The target is an anti-sigma factor antagonist from the Terrabacteria group.

Target sequence: MAEATATFDVRRKGTAGVVDIQGDVTAGSEEVLMNAYESTGDITAVILNFTGLSYMNSGGIGLLVTLLVRARRRSQRLLAYGLSEHYRQIFELTRLDEAIGIHDTEQDALAATGAA

Starting nanobody sequence: EVQLVESGGGVVQPGGSLRLSCAASGFTDDFEFEAWYRQAAGIERELIASIIFDVFELYVDSVKGRFTISRDNSENTMYLQMNSLRAEDTGLYYCARIELSDPPDKYWGQGTLVTVSS

Predicted structure:
């Protein structure tokens, strides 16, 4: 089986950009993820939707950390929803949940961006 | 066999400095999450600092501005620079590493003792 990469589809919600993730996120996903991120334009928050995630390895988590660093340089918040229990545990063990706002739903994540 | 070895602990006066080292060997995973914990007498281990992929550092409030975590990738060694030490910093200091396998695993060193006393 070929090492398929994820797809990243961007939706604008006011000053937030929602990135819909489908498939497997690995180190090979870097170009597509960063292009999607850059397509969000002038936003204050990036919301990652993991409900379509099939699999994410350590290389994929490394890309999320790279994205976090880039977003912070631009004073953008990074939030996420739709993580399975397995990936929530990884975020807790690594303390990434202290840097990436973890929410249950898109609505919760949007409210946290300060739009409420 | 994976192994974490702490060193650099010792006795120091209040206001002094120490540099702890954590040498890692036997790990094959590319992911780098590493942390320092400390354990004072009578309490459970507490996280004090972590470094993720050598680019993202987290500190608890009690050590912010005094402690600096860093990494030397060529030596596969993590450091904790501890400045302005206080008596309450006395304890056993552990390094830890998380291997992001499925399921994830956490590895611990044996600890190095830091005593801050006048």
């Amino acid at each position: 089986m070929a090492e398929a990469t994820a797809t990243f589809d961007v939706r604008r919600k006011g000053t937030a950009g929602v990135v819909d993730i489908q498939g497997d996120v690995t180190a090979g996903s870097e170009e597509v993820l960063m292009n999607a991120y850059e397509s969000t334009g002038d936003i204050t928050a990036v919301i990652l939707n993991f409900t379509g995630l099939s699999y994410m390895n350590s290389g994929g988590i490394g890309l999320l950390v790279t994205l976090l660093v880039r977003a912070r340089r631009r004073s953008q918040r990074l939030l996420a929803y739709g993580l399975s229990e397995h990936y929530r545990q990884i975020f807790e063990l690594t303390r990434l949940d202290e840097a990436i706002g973890i929410h249950d739903t898109e609505q919760d994540a949007l409210a946290a961006t300060g739009a409420a | 066999e994976v192994q974490l070895v702490e060193s650099g602990g010792g006795v120091v006066q209040p206001g002094g400095s120490l540099r702890l080292s954590c040498a890692a060997s036997g790990f094959t995973d590319d992911f780098e999450f590493e942390a320092w914990y400390r354990q004072a007498a009578g309490i459970e281990r507490e996280l004090i600092a972590s470094i993720i992929f050598d680019v993202f550092e987290l500190y608890v409030d009690s050590v912010k501005g005094r402690f600096t975590i860093s990494r030397d990738n060529s030596e596969n060694t993590m450091y904790l620079q501890m400045n302005s030490l206080r008596a309450e910093d006395t304890g056993l200091y552990y390094c830890a590493r998380i291997e992001l396998s499925d399921p994830p695993d956490k590895y611990w060193g044996q600890g190095t003792l830091v005593t801050v006393s006048s």

All structures and binding effects here are model predictions, so experiments could tell a different story.

## Step 1: F33H and D102S

The nanobody's F33, in CDR1, rests against target T94, and its D102, in CDR3, meets target H86. Together, F33H and D102S are predicted to impair binding. The variant cannot be placed reliably on the target. Polar histidine may cover T94 less well than phenylalanine, but either mutation could be responsible.

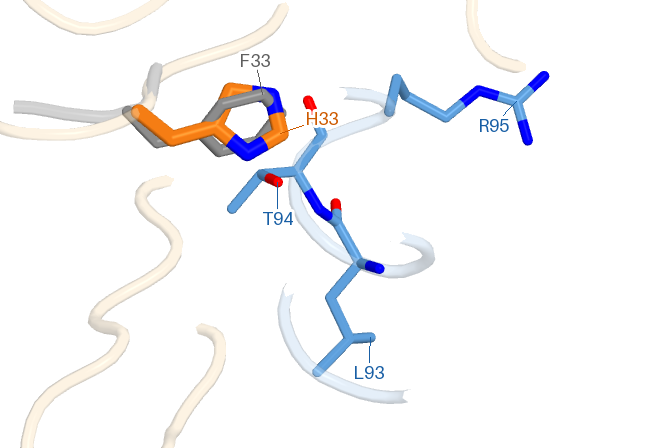
F33H overlaid on the earlier design's pose near target L93, T94 and R95, with the old side chain gray, the new one orange and target residues blue. Here and below, any dashes link polar atoms that lie close in one sampled model; the discussion ignores those that don't recur across predictions.

## Step 2: F56E and D102S

D102S returns alongside F56E, which removes a CDR2 ring lying across target V65, L68, R72 and A99. Computed binding goes down, and the binding geometry is uncertain. A carboxylate probably suits this mostly nonpolar patch poorly despite the nearby arginine, though D102S may share the blame.

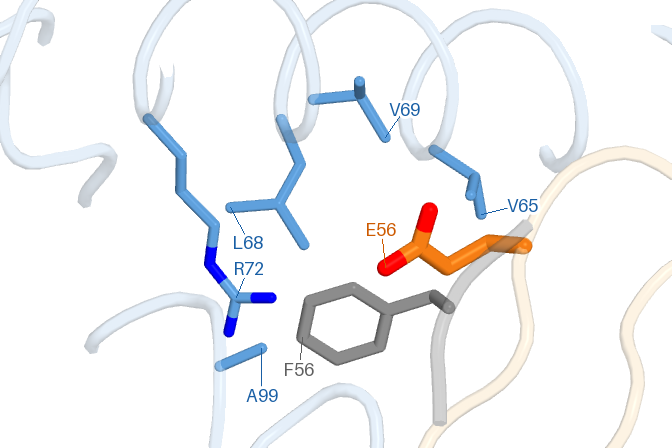
F56E beside target V65, L68, R72 and A99.

## Step 3: F33M and K106I

F33M trades the ring on target T94 for a flexible chain, while K106I changes a CDR3 residue with no lasting target contact. The result is a predicted loss, with no dependable model of the complex. Hydrophobicity alone may not suffice at nanobody position 33, although the two effects cannot be separated.

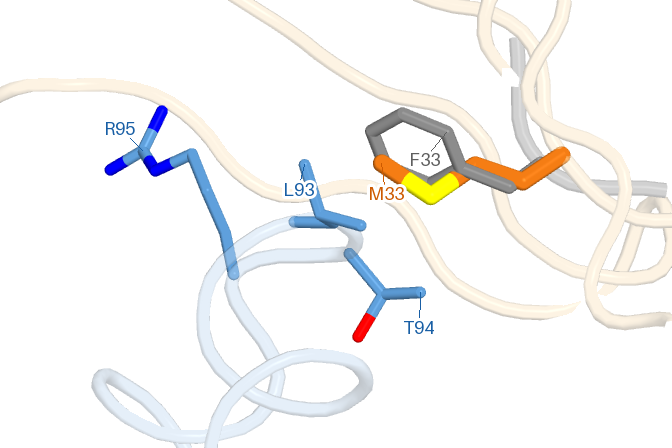
F33M near target L93, T94 and R95.

## Step 4: D29Y and I52E

D29Y alters a CDR1 residue without a steady partner, and I52E adds charge where CDR2 touches target V65 and L96. Computed binding is essentially unchanged, so the starting design remains the current lead.

Y29 finds no partner either, and E52 lies against target T94 and L96. Nanobody E32 gains a hydrogen bond to target S58, which may offset packing lost by nanobody F31, I98 and L100.

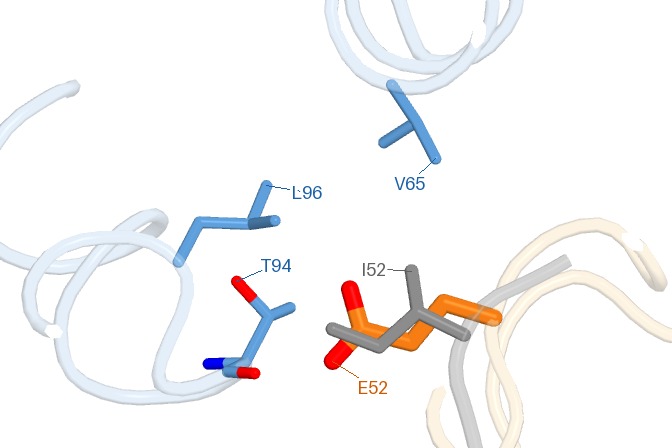
I52E among target V65, T94 and L96.

## Step 5: L58Y

L58Y enlarges a CDR2 side chain that leans on target R95. It is predicted to boost binding and is carried forward in the current lead.

Y58 keeps R95 and also reaches target E98. Tyrosine plausibly suits this charged pair by offering a flat face to arginine and a polar tip to its surroundings. Elsewhere, nanobody V55 picks up target V65, while nanobody F56 and I98 let go of target R72 and T94, respectively.

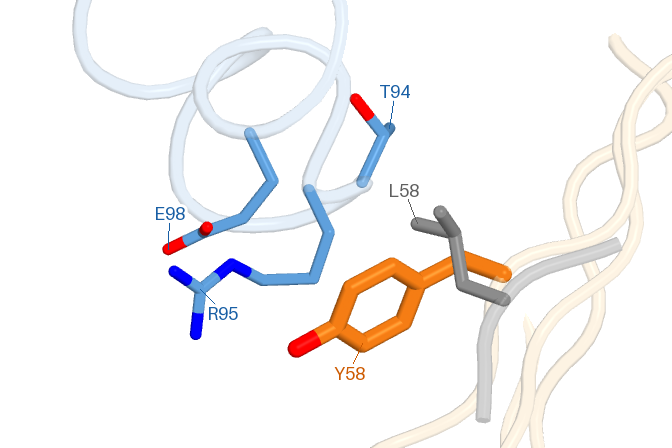
L58Y with target T94, R95 and E98.

## Step 6: P104Y

In the current lead, P104 of CDR3 nestles against target H86, Q89, I90 and L93. P104Y brings a predicted loss. The tyrosine retains only I90 and L93, and nanobody D102 leaves target H86. Proline's compact ring probably shapes the loop to fit this helix, so a larger residue ends up touching less of it.

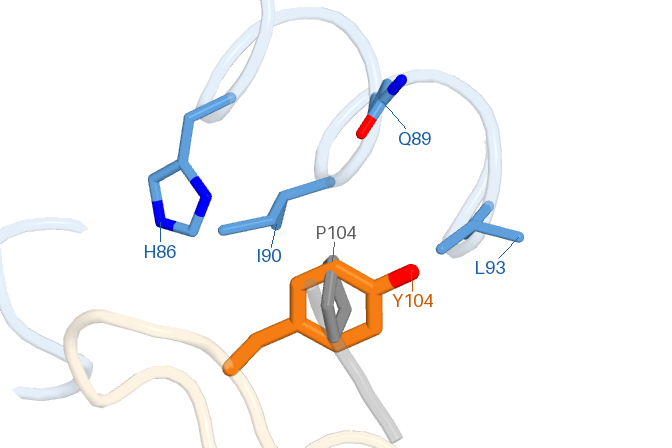
P104Y against target H86, Q89, I90 and L93.

## Step 7: D29P and I98E

D29P stiffens CDR1 at a residue that only grazes target S58, and I98E replaces the CDR3 isoleucine on target L93. Computed binding goes down sharply, and no convincing arrangement emerges. Burying a charge against leucine is a likely cost, though proline could also distort CDR1.

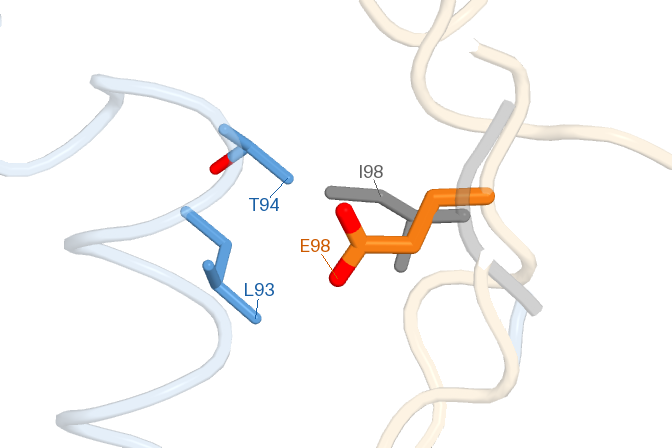
I98E overlaid on the earlier design's pose, near target L93 and T94.

## Step 8: I52F

Nanobody I52 now touches only target L96, and I52F puts a ring in its place. This is predicted to diminish binding. F52 reaches target I61, V65, T94 and L96, while nanobody V55 loses V65. The broader contact does not explain the loss, although the ring may crowd its neighbours.

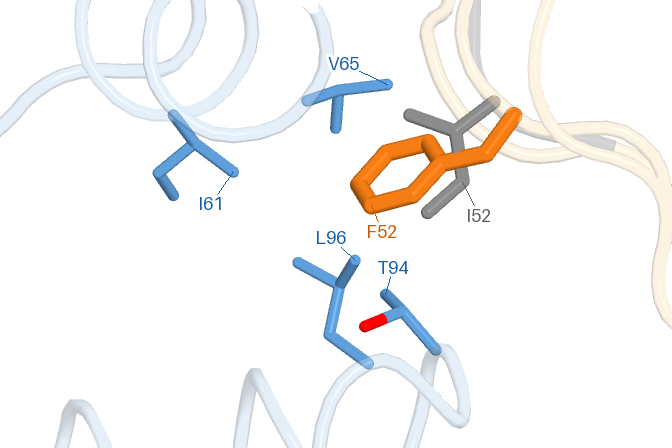
I52F among target I61, V65, T94 and L96.

## Step 9: F33Y

F33Y adds a hydroxyl to the nanobody ring on target T94. Computed binding goes down. Y33 still sits on T94, so the contacts offer no explanation; one possibility is that the hydroxyl sheds water without enough compensation.

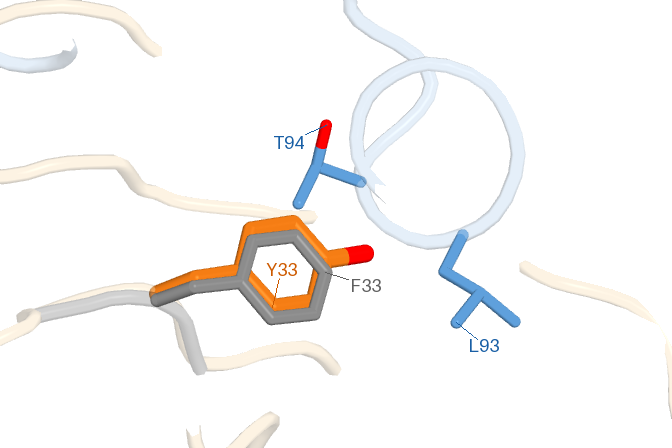
F33Y beside target L93 and T94.

## Step 10: F33Y and I52G

The same F33Y mutation over target T94 is paired with I52G, which deletes the side chain touching target L96. The pair is predicted to impair binding.

Y33 now hydrogen-bonds to the backbone of target L93, but G52 makes no lasting contact, and nanobody F31 slips off target S58 and I61. The new bond apparently cannot make up for the lost packing.

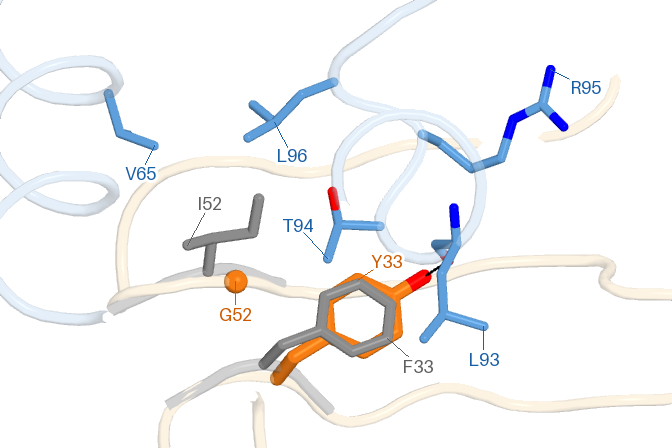
F33Y and I52G with target V65, L93, T94 and L96.

## Step 11: L100R

L100, in CDR3, sits among target N57, S58, I61 and I90. L100R produces a large predicted loss and leaves the nanobody's placement unresolved. The two target isoleucines likely favor a compact hydrophobic partner over a long, charged one.

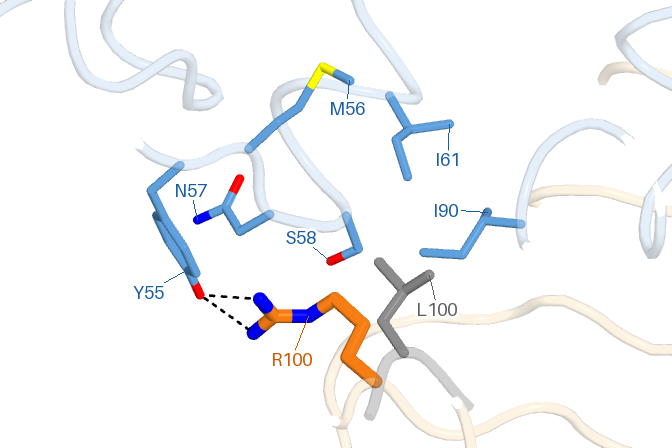
L100R near target N57, S58, I61 and I90.

## Step 12: D102N

D102N removes the charge from the nanobody residue against target H86. Computed binding holds steady, and the current lead keeps D102. Asparagine makes the same contact, suggesting that this spot does not depend on a negative charge.

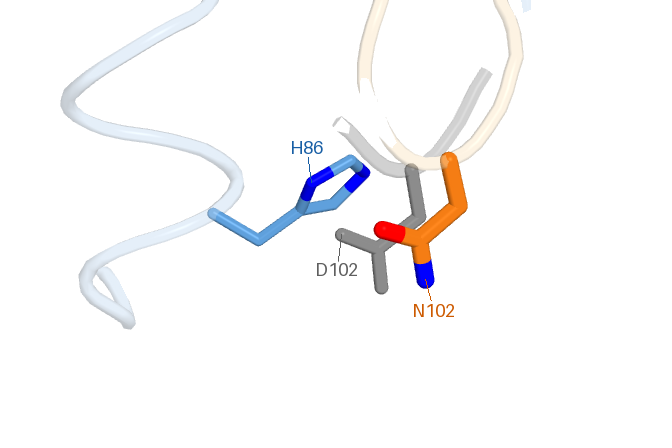
D102N next to target H86.

## Step 13: F31I and I52Y

F31I shrinks the CDR1 residue spanning target S58, I61 and T94, while I52Y enlarges the one on target L96. A predicted loss follows.

I31 has no stable contact, Y52 shifts to target G62 and V65, and nanobody D30 loses its hydrogen bond to target S58. Both mutations may hurt, one by vacating a surface and the other by adding bulk where I52F also fares poorly.

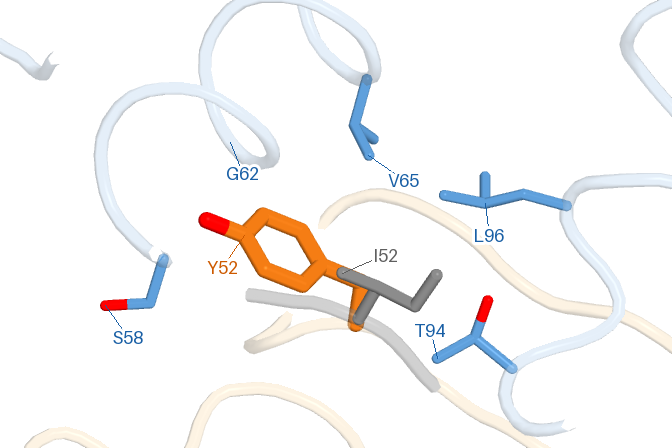
I52Y with target G62, V65, T94 and L96.

## Step 14: F53D

F53, in CDR2, covers target S58 and G62 in the current lead. With F53D, computed binding goes down. The aspartate merely brushes G62, and the hydrogen bond from nanobody D30 to target S58 disappears. Glycine leaves an open patch on the target helix, which a broad ring probably covers better than a short, charged group.

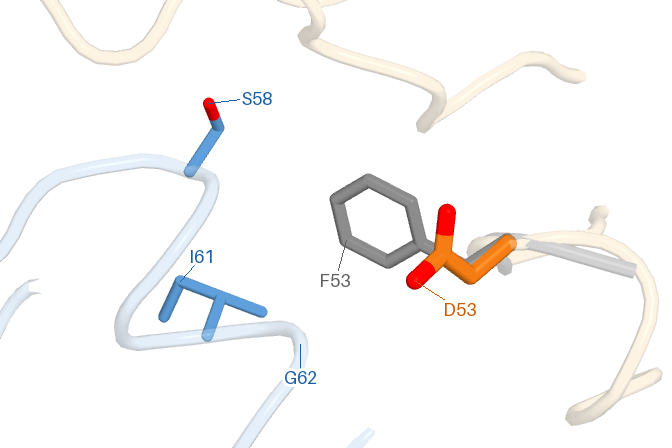
F53D facing target S58, I61 and G62.

## Step 15: I52L and F56Y

I52L moves the branch point of the side chain on target L96, and F56Y adds a hydroxyl to the ring on target L68 and A99. The predicted gain is large, and both join L58Y in the current lead.

L52 touches target V65, T94 and L96. Y56 keeps the old contacts, adds target R95 and L96, and hydrogen-bonds to the R95 backbone. Leucine may fill its space without aromatic bulk while tyrosine adds a polar anchor, but neither can be credited alone.

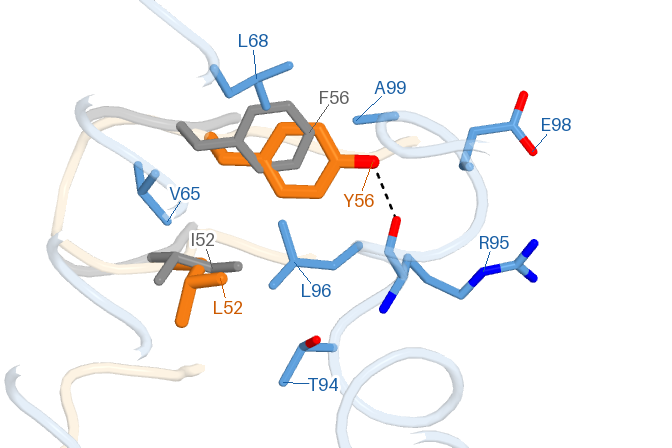
I52L and F56Y with target V65, L68, T94, R95, L96 and A99.

## Step 16: F53N and P104Y

F53N replaces the ring now on target I61 and G62, and P104Y replaces the proline on target Q89 and L93. They are predicted to diminish binding severely.

N53 moves to target V65, Y104 holds only target L93, and nanobody D102 again leaves target H86. Given the earlier losses at both positions, the pair probably weakens CDR2 and CDR3 packing at once.

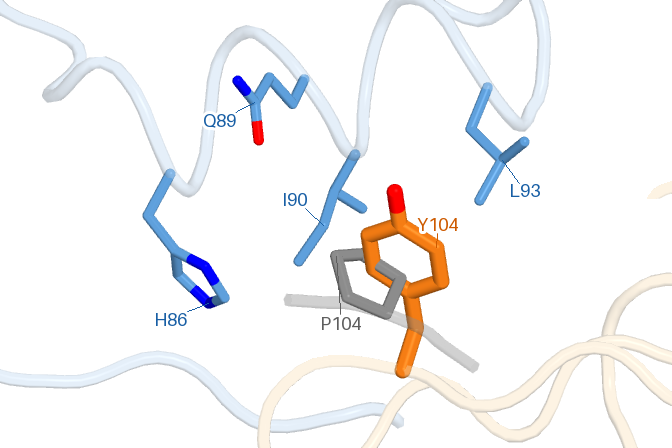
P104Y alongside target H86, Q89, I90 and L93.

## What this target wants

The best design comes from step 15. It carries I52L, F56Y and L58Y, with a large predicted gain over the start and a confidently modelled interface.

Final sequence: EVQLVESGGGVVQPGGSLRLSCAASGFTDDFEFEAWYRQAAGIERELIASILFDVYEYYVDSVKGRFTISRDNSENTMYLQMNSLRAEDTGLYYCARIELSDPPDKYWGQGTLVTVSS

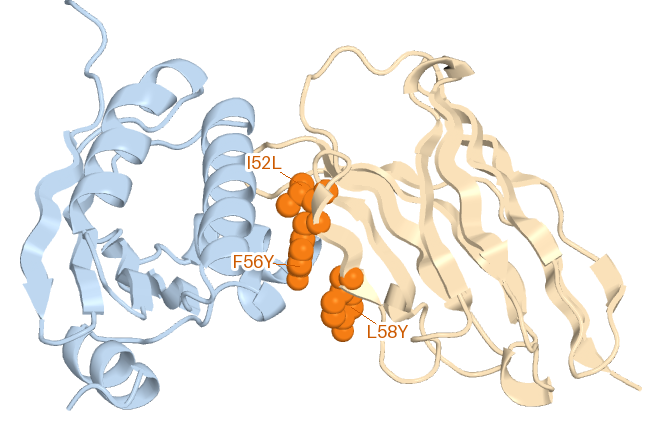
The whole final complex, with the target pale blue, the nanobody pale orange and the I52L, F56Y and L58Y side chains as orange spheres.

The predictions favor hydrophobic cover for this largely helical site. Phenylalanines at nanobody positions 31, 33 and 53 cover target I61, G62 and T94, while the nonpolar I98, L100 and P104 of CDR3 fit around target I90 and L93. In CDR2, the favored combination is a medium-sized leucine at 52 with tyrosines at 56 and 58, which engage the target from R95 to A99. Hydrogen bonds complete the fit, from nanobody D30 and F31 to target S58 and from nanobody Y56 to the target R95 backbone.

On the nanobody, the predictions argue against aspartate at 53, arginine at 100, aromatic rings at 52 and tyrosine at 33 or 104. Glutamate at 56 or 98 and isoleucine at 31 also look unfavorable, though they appear only in paired mutations. Position 102 accepts either aspartate or asparagine.